The target, a Dabb family protein from an Actinomycetota bacterium: MITHVVMMKLHDPADRVEAATRLRSMQGQIPELLSVEVLIDSLGRDGCFDLVLRSTHTDEHGLIGYLEHPVHQELLAWLRPRLADRAVVDAQ

The starting design, a 63-residue minibinder: SSEEVDMDPEEFIELLQDFAERVAKSGKDAEKAKKFAEDTAKLVKKGGKARMTKDDDDDDDDI

In silico complex, binder last:
């Protein structure tokens, strides 16, 4: 099982709640996405990151399938122009 | 020196723990944030690969 963790900084921290809602909504729409959890900074200020995503996938093939999935790609079309920075770890 | 690994995994853990501590100061989801960071740190220390992916990768986002 691969655990995928992404810390995200947004151009406008006020968008973090909508971003979290959209990210969580992927649960149940992507077979390769086994689980998704999202934490947000409740204050939305002065931190390096505004939200963190943790997802799980069966293996590397499943992670790639998630990244390439049309639902994920549609979410990225909304998220990408709002994303200022990100840090990623993959653990198995 | 930035092929596949952009960030030291220990640096990723430190940043995540700092994030979780800021969430905990708000008093709401303190236990959840703390557990999230601790669980992730354990996984990463076992053999995680961390990277900071630049925005100039057009086609493949790793979100």
């Amino acid at each position: 099982m691969i655990t995928h963790v992404v810390m995200m900084k947004l151009h406008d921290p006020a968008d973090r709640v909508e971003a979290a809602t959209r990210l969580r909504s992927m649960q149940g729409q992507i077979p390769e996405l086994l689980s998704v959890e999202v934490l947000i900074d409740s204050l939305g200020r002065d931190g390096c990151f505004d939200l963190v995503l943790r997802s799980t996938h069966t293996d590397e093939h499943g992670l790639i399938g998630y990244l390439e999935h049309p639902v994920h790609q549609e979410l990225l079309a909304w998220l990408r122009p709002r994303l200022a920075d990100r840090a990623v770890v993959d653990a198995q | 020196s930035s092929e596949e690994v952009d960030m030291d995994p220990e640096e990723f853990i430190e940043l995540l723990q700092d994030f979780a501590e800021r969430v905990a100061k708000s008093g709401k989801d303190a236990e959840k944030a703390k557990k999230f960071a601790e669980d992730t740190a354990k996984l990463v220390k076992k053999g995680g690969k961390a990277r900071m992916t630049k925005d100039d990768d057009d086609d493949d986002d790793d979100i």

The site was a face of the target's β-sheet, its edge strand, and a neighbouring pocket lined partly by helices. The binder laid Phe12, Leu15, Leu16 and Phe19 from its first helix, and Phe36 from its second, across a hydrophobic patch that included target Val5, Met7, Leu39, Phe49 and Val52. Its second strand ran alongside target Arg86 to Asp90, and an aspartate-rich tail placed binder Ile63 by target His4, Tyr66, Leu76 and Leu79. All structures here were predicted, and every binding outcome was computed from their interfaces, not measured.

The first candidate, T53I, was predicted to boost binding. On the binder's second strand, Thr53 had rested against target Arg86. Ile53 kept that contact and added a backbone hydrogen bond to it, while binder Asp62 lost its salt bridge to the same arginine. Isoleucine favors strands and may suit the aliphatic part of the arginine side chain, although the backbone bond itself needs no particular side chain. This became the running best.

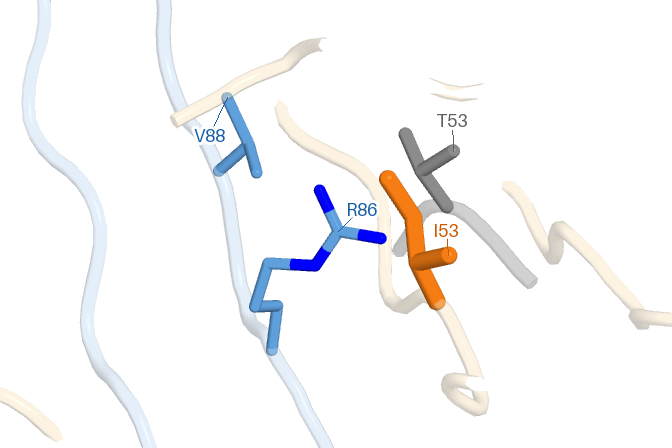
T53I beside target Arg86 and Val88, with the old side chain in gray, the new one in orange and target residues in blue. The close-ups each come from a single predicted structure, whose polar contacts are dashed; some don't hold up in repeat predictions, and the text doesn't count them.

K32L+D60Q left predicted binding essentially unchanged. In the binder's second helix, Lys32 had touched target Glu37 and Leu39, whereas leucine reached only Leu39. In the tail, Asp60 had formed a salt bridge with target Arg86 and a backbone hydrogen bond to target Arg80, which glutamine merely grazed. The contacts did not explain why these losses cost so little. Neither mutation was kept.

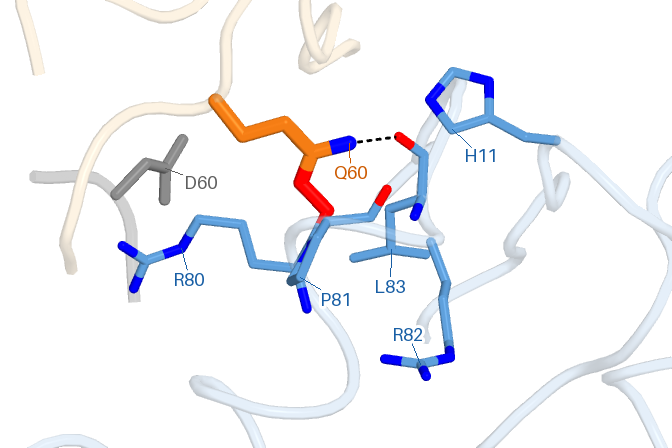
D60Q, with the old binder overlaid on the new pose, near target Arg80, Pro81, Arg82 and Leu83.

V44A+I53T came out behind in the prediction and was dropped. Shortening Val44 in the second helix left only a faint contact with target Val89, and binder Thr40 lost its hydrogen bond to target Arg54. Thr53 retained the backbone bond to target Arg86, so that bond did not depend on isoleucine. Both mutations removed hydrophobic surface, a plausible cause, but their effects could not be separated.

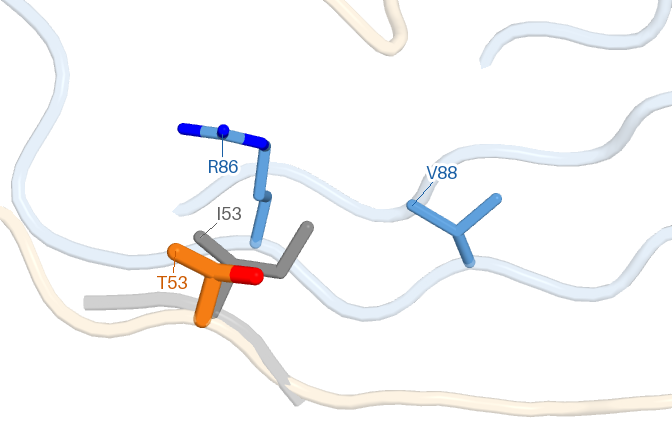
I53T next to target Arg86 and Val88.

D56A+D62S outperformed the running best in silico and replaced it. Binder Asp56 had had no consistent partner, and alanine only brushed target Arg80 and Leu83. Binder Asp62 had hydrogen-bonded to target His4 but also sat near the negatively charged target Asp90. Serine gave up that bond while keeping the backbone bond to target Arg86 and the contact with target Val88. Relief of charge repulsion may have helped, though neither mutation was tested alone.

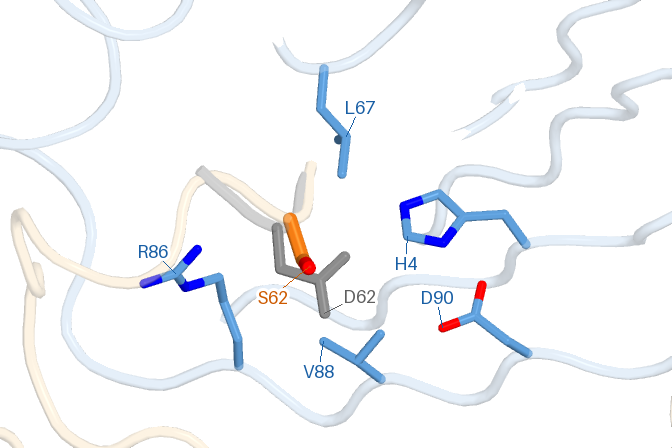
D62S among target His4, Leu67, Arg86, Val88 and Asp90.

With K32N, predicted binding stayed about level, and lysine was retained. Binder Lys32 had leaned on target Leu39, which the shorter asparagine scarcely reached. Together with the earlier leucine variant, this suggested that the position contributed little.

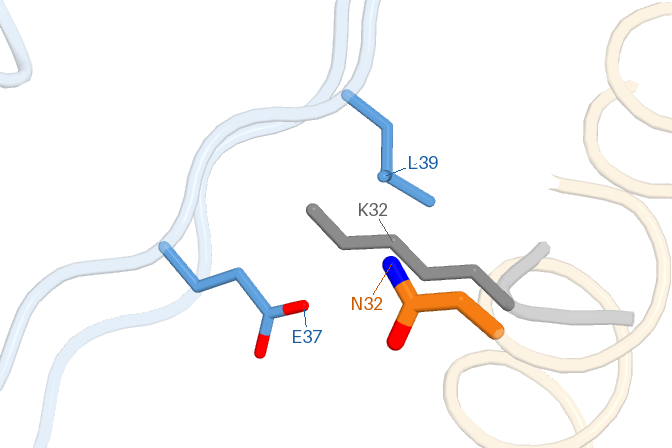
K32N near target Glu37 and Leu39.

D55G+I63V was predicted to bind better, and both mutations were carried forward. Just past the binder's second strand, Asp55 had only skimmed target Ala84 and Arg86. Gly55 made backbone hydrogen bonds to target Ala84 and Asp85, and binder Met52 gained contact with target Phe49. At the C-terminus, Val63 did what isoleucine had done, bonding through its backbone to target His4, Tyr66 and His72 and nestling against His72, Leu76 and Leu79. Glycine's flexibility may have let the strand pairing extend, but a contribution from valine could not be excluded.

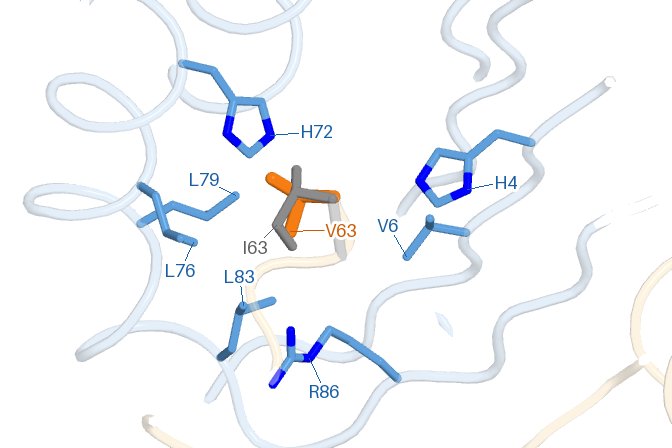
I63V surrounded by target His4, Val6, His72, Leu76 and Leu79.

K54R made no appreciable difference in the prediction and was not adopted. At this position on the second strand, lysine and arginine alike made only glancing contact with target Ala84 and Asp85, so the swap preserved both the charge and the contacts.

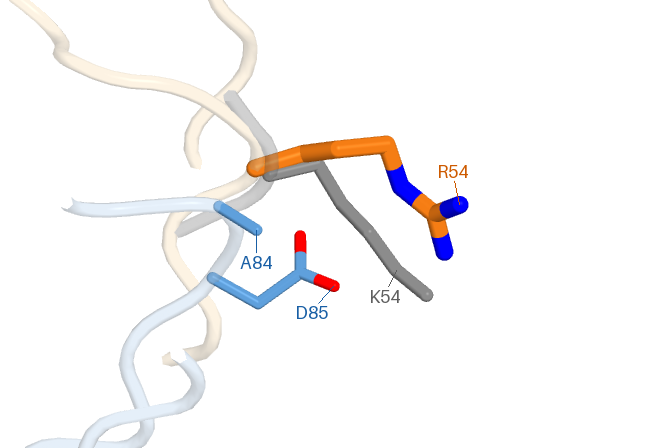
K54R alongside target Ala84 and Asp85.

L15A+A33V was predicted to diminish binding, so the running best stood. In the first helix, Leu15 had covered target Met7 and Phe49, while alanine reached only Met7. In the second, Val33 pressed more closely on target Leu39 than alanine had, and binder Lys32 lost its contact there. Uncovering target Phe49 was a likely cost, although the bulkier valine might also have disturbed the helix packing.

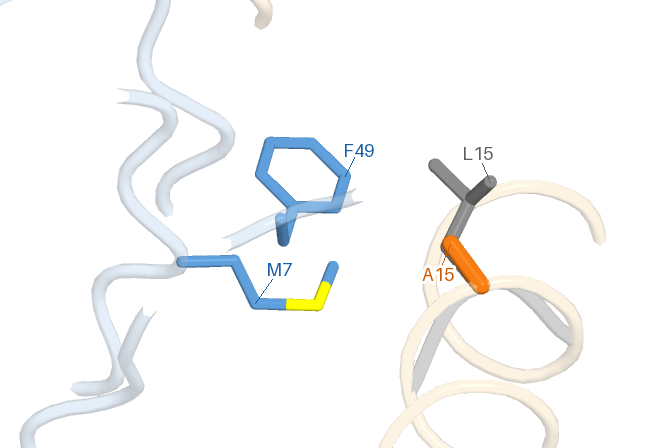
L15A facing target Met7 and Phe49.

M52I+K54R underperformed in silico and was discarded. From the second strand, Met52 had spanned target Phe49 and Ala87, but isoleucine touched only Ala87. Binder Arg54 again hardly met the target. Since K54R alone had been neutral in the same design, M52I was the probable cause, perhaps because a short, branched side chain lacked methionine's reach.

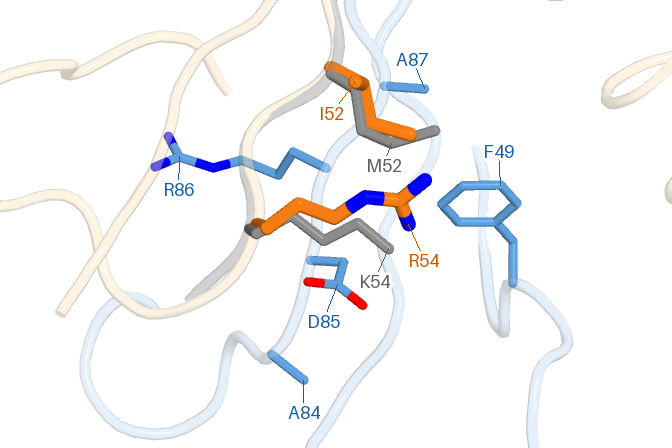
M52I+K54R with target Phe49 and Ala84 through Ala87.

For V23A+R51P, predicted binding was greatly reduced, and neither mutation was kept. Binder Arg51 had paired its backbone with target Val88 and formed a salt bridge with target Asp90. Proline lost both, keeping only nonpolar contact with Val88. In the first helix, Val23 had lightly touched target Ile40 and Asp41; Ala23 gained a backbone hydrogen bond to target Ser42, while binder Ser26 lost its bond to that serine. Proline has no backbone NH to donate, so disrupted strand pairing was the likeliest explanation, though it was not isolated.

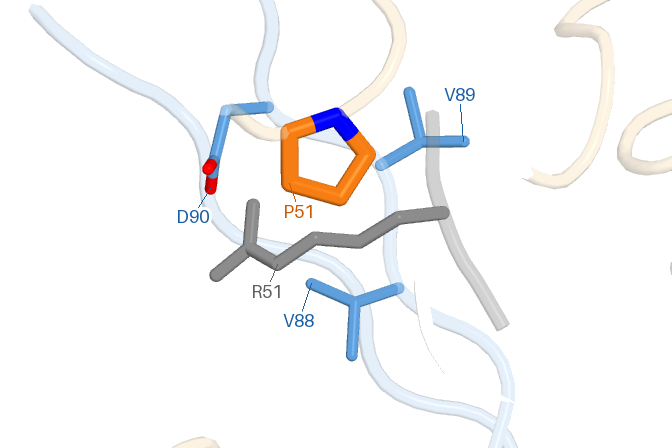
R51P, with the old binder overlaid on the new pose, beside target Val88, Val89 and Asp90.

F36Q+R51Y was predicted to bind worse and was set aside. Binder Phe36 had lain across target Glu37, Leu39, Val52 and Arg54. Glutamine hydrogen-bonded to Glu37 but lost the Val52 contact and the backbone bond to Arg54. Binder Tyr51 preserved the strand pairing with target Val88 without the salt bridge to target Asp90. The loss of aromatic packing, of the charge pair, or of both could have accounted for the result.

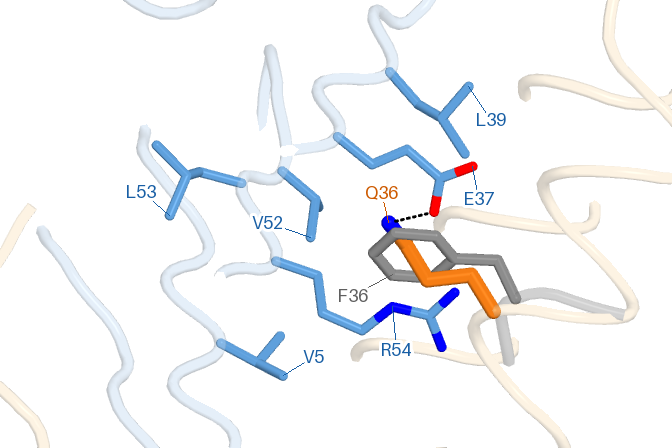
F36Q over target Glu37, Leu39, Val52 and Arg54.

K25E came out even with the running best in the prediction and was not carried forward. Lys25, in the first helix, had had no lasting target contact, whereas glutamate formed a salt bridge with target Arg45. Salt bridges at an interface rim compete with water, which may be why this one brought no clear gain.

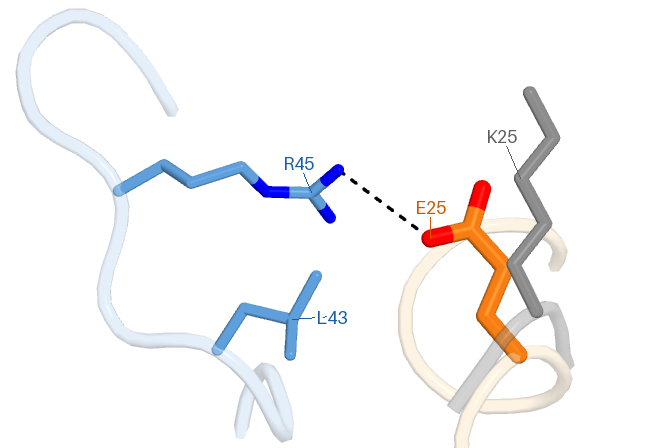
K25E near target Leu43 and Arg45.

Predicted binding was about the same with V44I+K54R, so the running best stayed in place. Binder Ile44 sat against target Val89 just as valine had. Binder Arg54 this time formed a salt bridge with target Asp85, which lysine had only grazed, but the pair of mutations showed no net benefit.

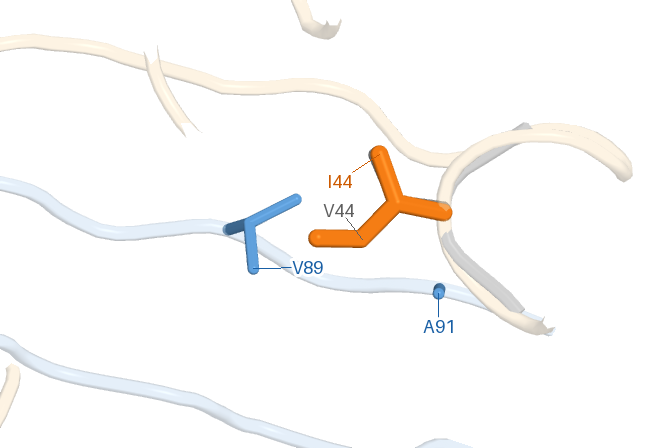
V44I beside target Val89 and Ala91.

Q17R was neutral in silico and was left out. Neither glutamine nor arginine at this first-helix position engaged the target consistently, which probably explained the lack of effect.

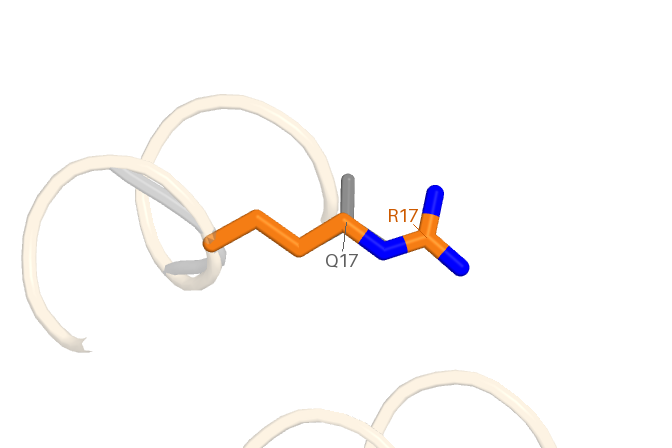
Q17R, with no target residue close enough to be drawn.

I53T+S62D came out far behind in the prediction and was rejected. Binder Thr53 kept isoleucine's contacts with target Arg86. Binder Asp62, however, lost serine's backbone bond to Arg86 and its contact with target Val88, and put a negative charge back near target Asp90. Elsewhere in the tail, Asp60 and Asp61 lost hydrogen bonds to target Arg80 and Gln73, respectively. Repulsion may have displaced the tail, although the return to threonine also undid an earlier gain and could have shared the blame.

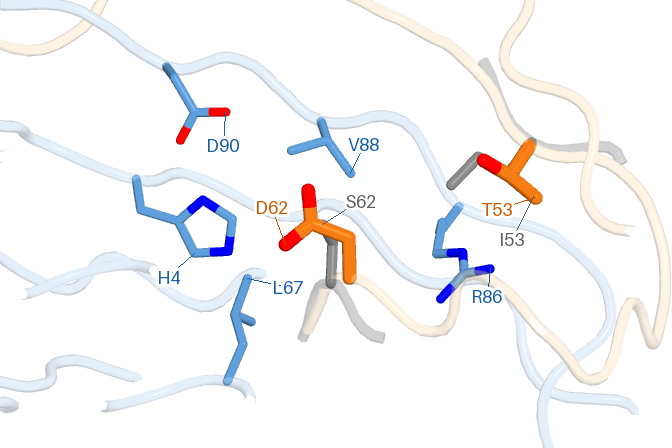
I53T+S62D with target His4, Leu67, Arg86, Val88 and Asp90.

V5K did not noticeably alter predicted binding, and valine stayed. This position on the binder's first strand made no sustained contact with the target as either valine or lysine.

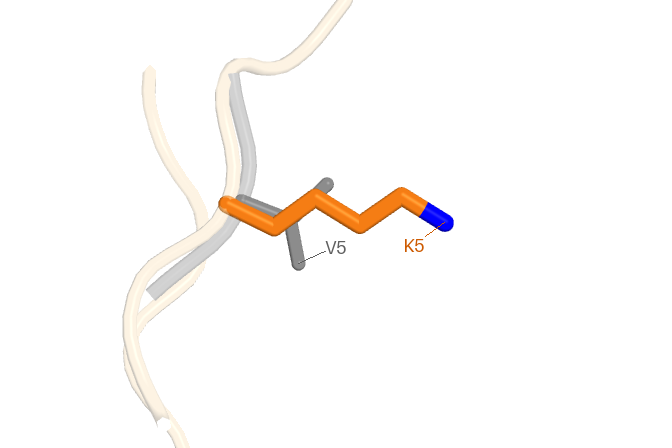
V5K, with no target residue near enough to be shown.

The best design overall carried T53I+D55G+D56A+D62S+I63V. It was predicted to bind far better than the starting design, and its interface was modelled with confidence.

Its sequence: SSEEVDMDPEEFIELLQDFAERVAKSGKDAEKAKKFAEDTAKLVKKGGKARMIKGADDDDDSV

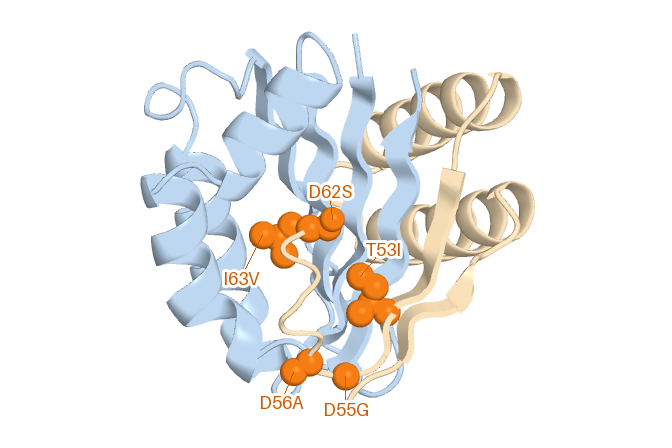
The whole final complex, with the target in pale blue, the binder in pale orange and side chains that differ from the start as orange spheres.

Against this target, the predictions favored broad hydrophobic coverage of the sheet face. Binder Phe12, Leu16 and Phe19 lay at its centre, though they were never varied. Candidates that shrank binder Leu15 or Val44, made Phe36 polar or replaced Met52 with isoleucine all fell behind, each alongside a second mutation. The pattern pointed to an aromatic residue at binder position 36, valine or isoleucine at 44, and nonpolar side chains at 15 and 52 long enough to reach target Phe49.

The predictions also favored backbone pairing along the target's edge from Ala84 to Asp90, with binder Arg51 opposite the aspartate, isoleucine rather than threonine at 53, and glycine at 55. The preferred tail was less acidic, with a small neutral residue at 62 and a hydrophobic terminal residue against target Leu76 and Leu79. The substitutions tried at binder positions 5, 17, 25, 32 and 54 appeared to matter little. The things to avoid, judging from paired mutations, were proline in the pairing strand, negative charge beside target Asp90, and thinner hydrophobic packing on the sheet.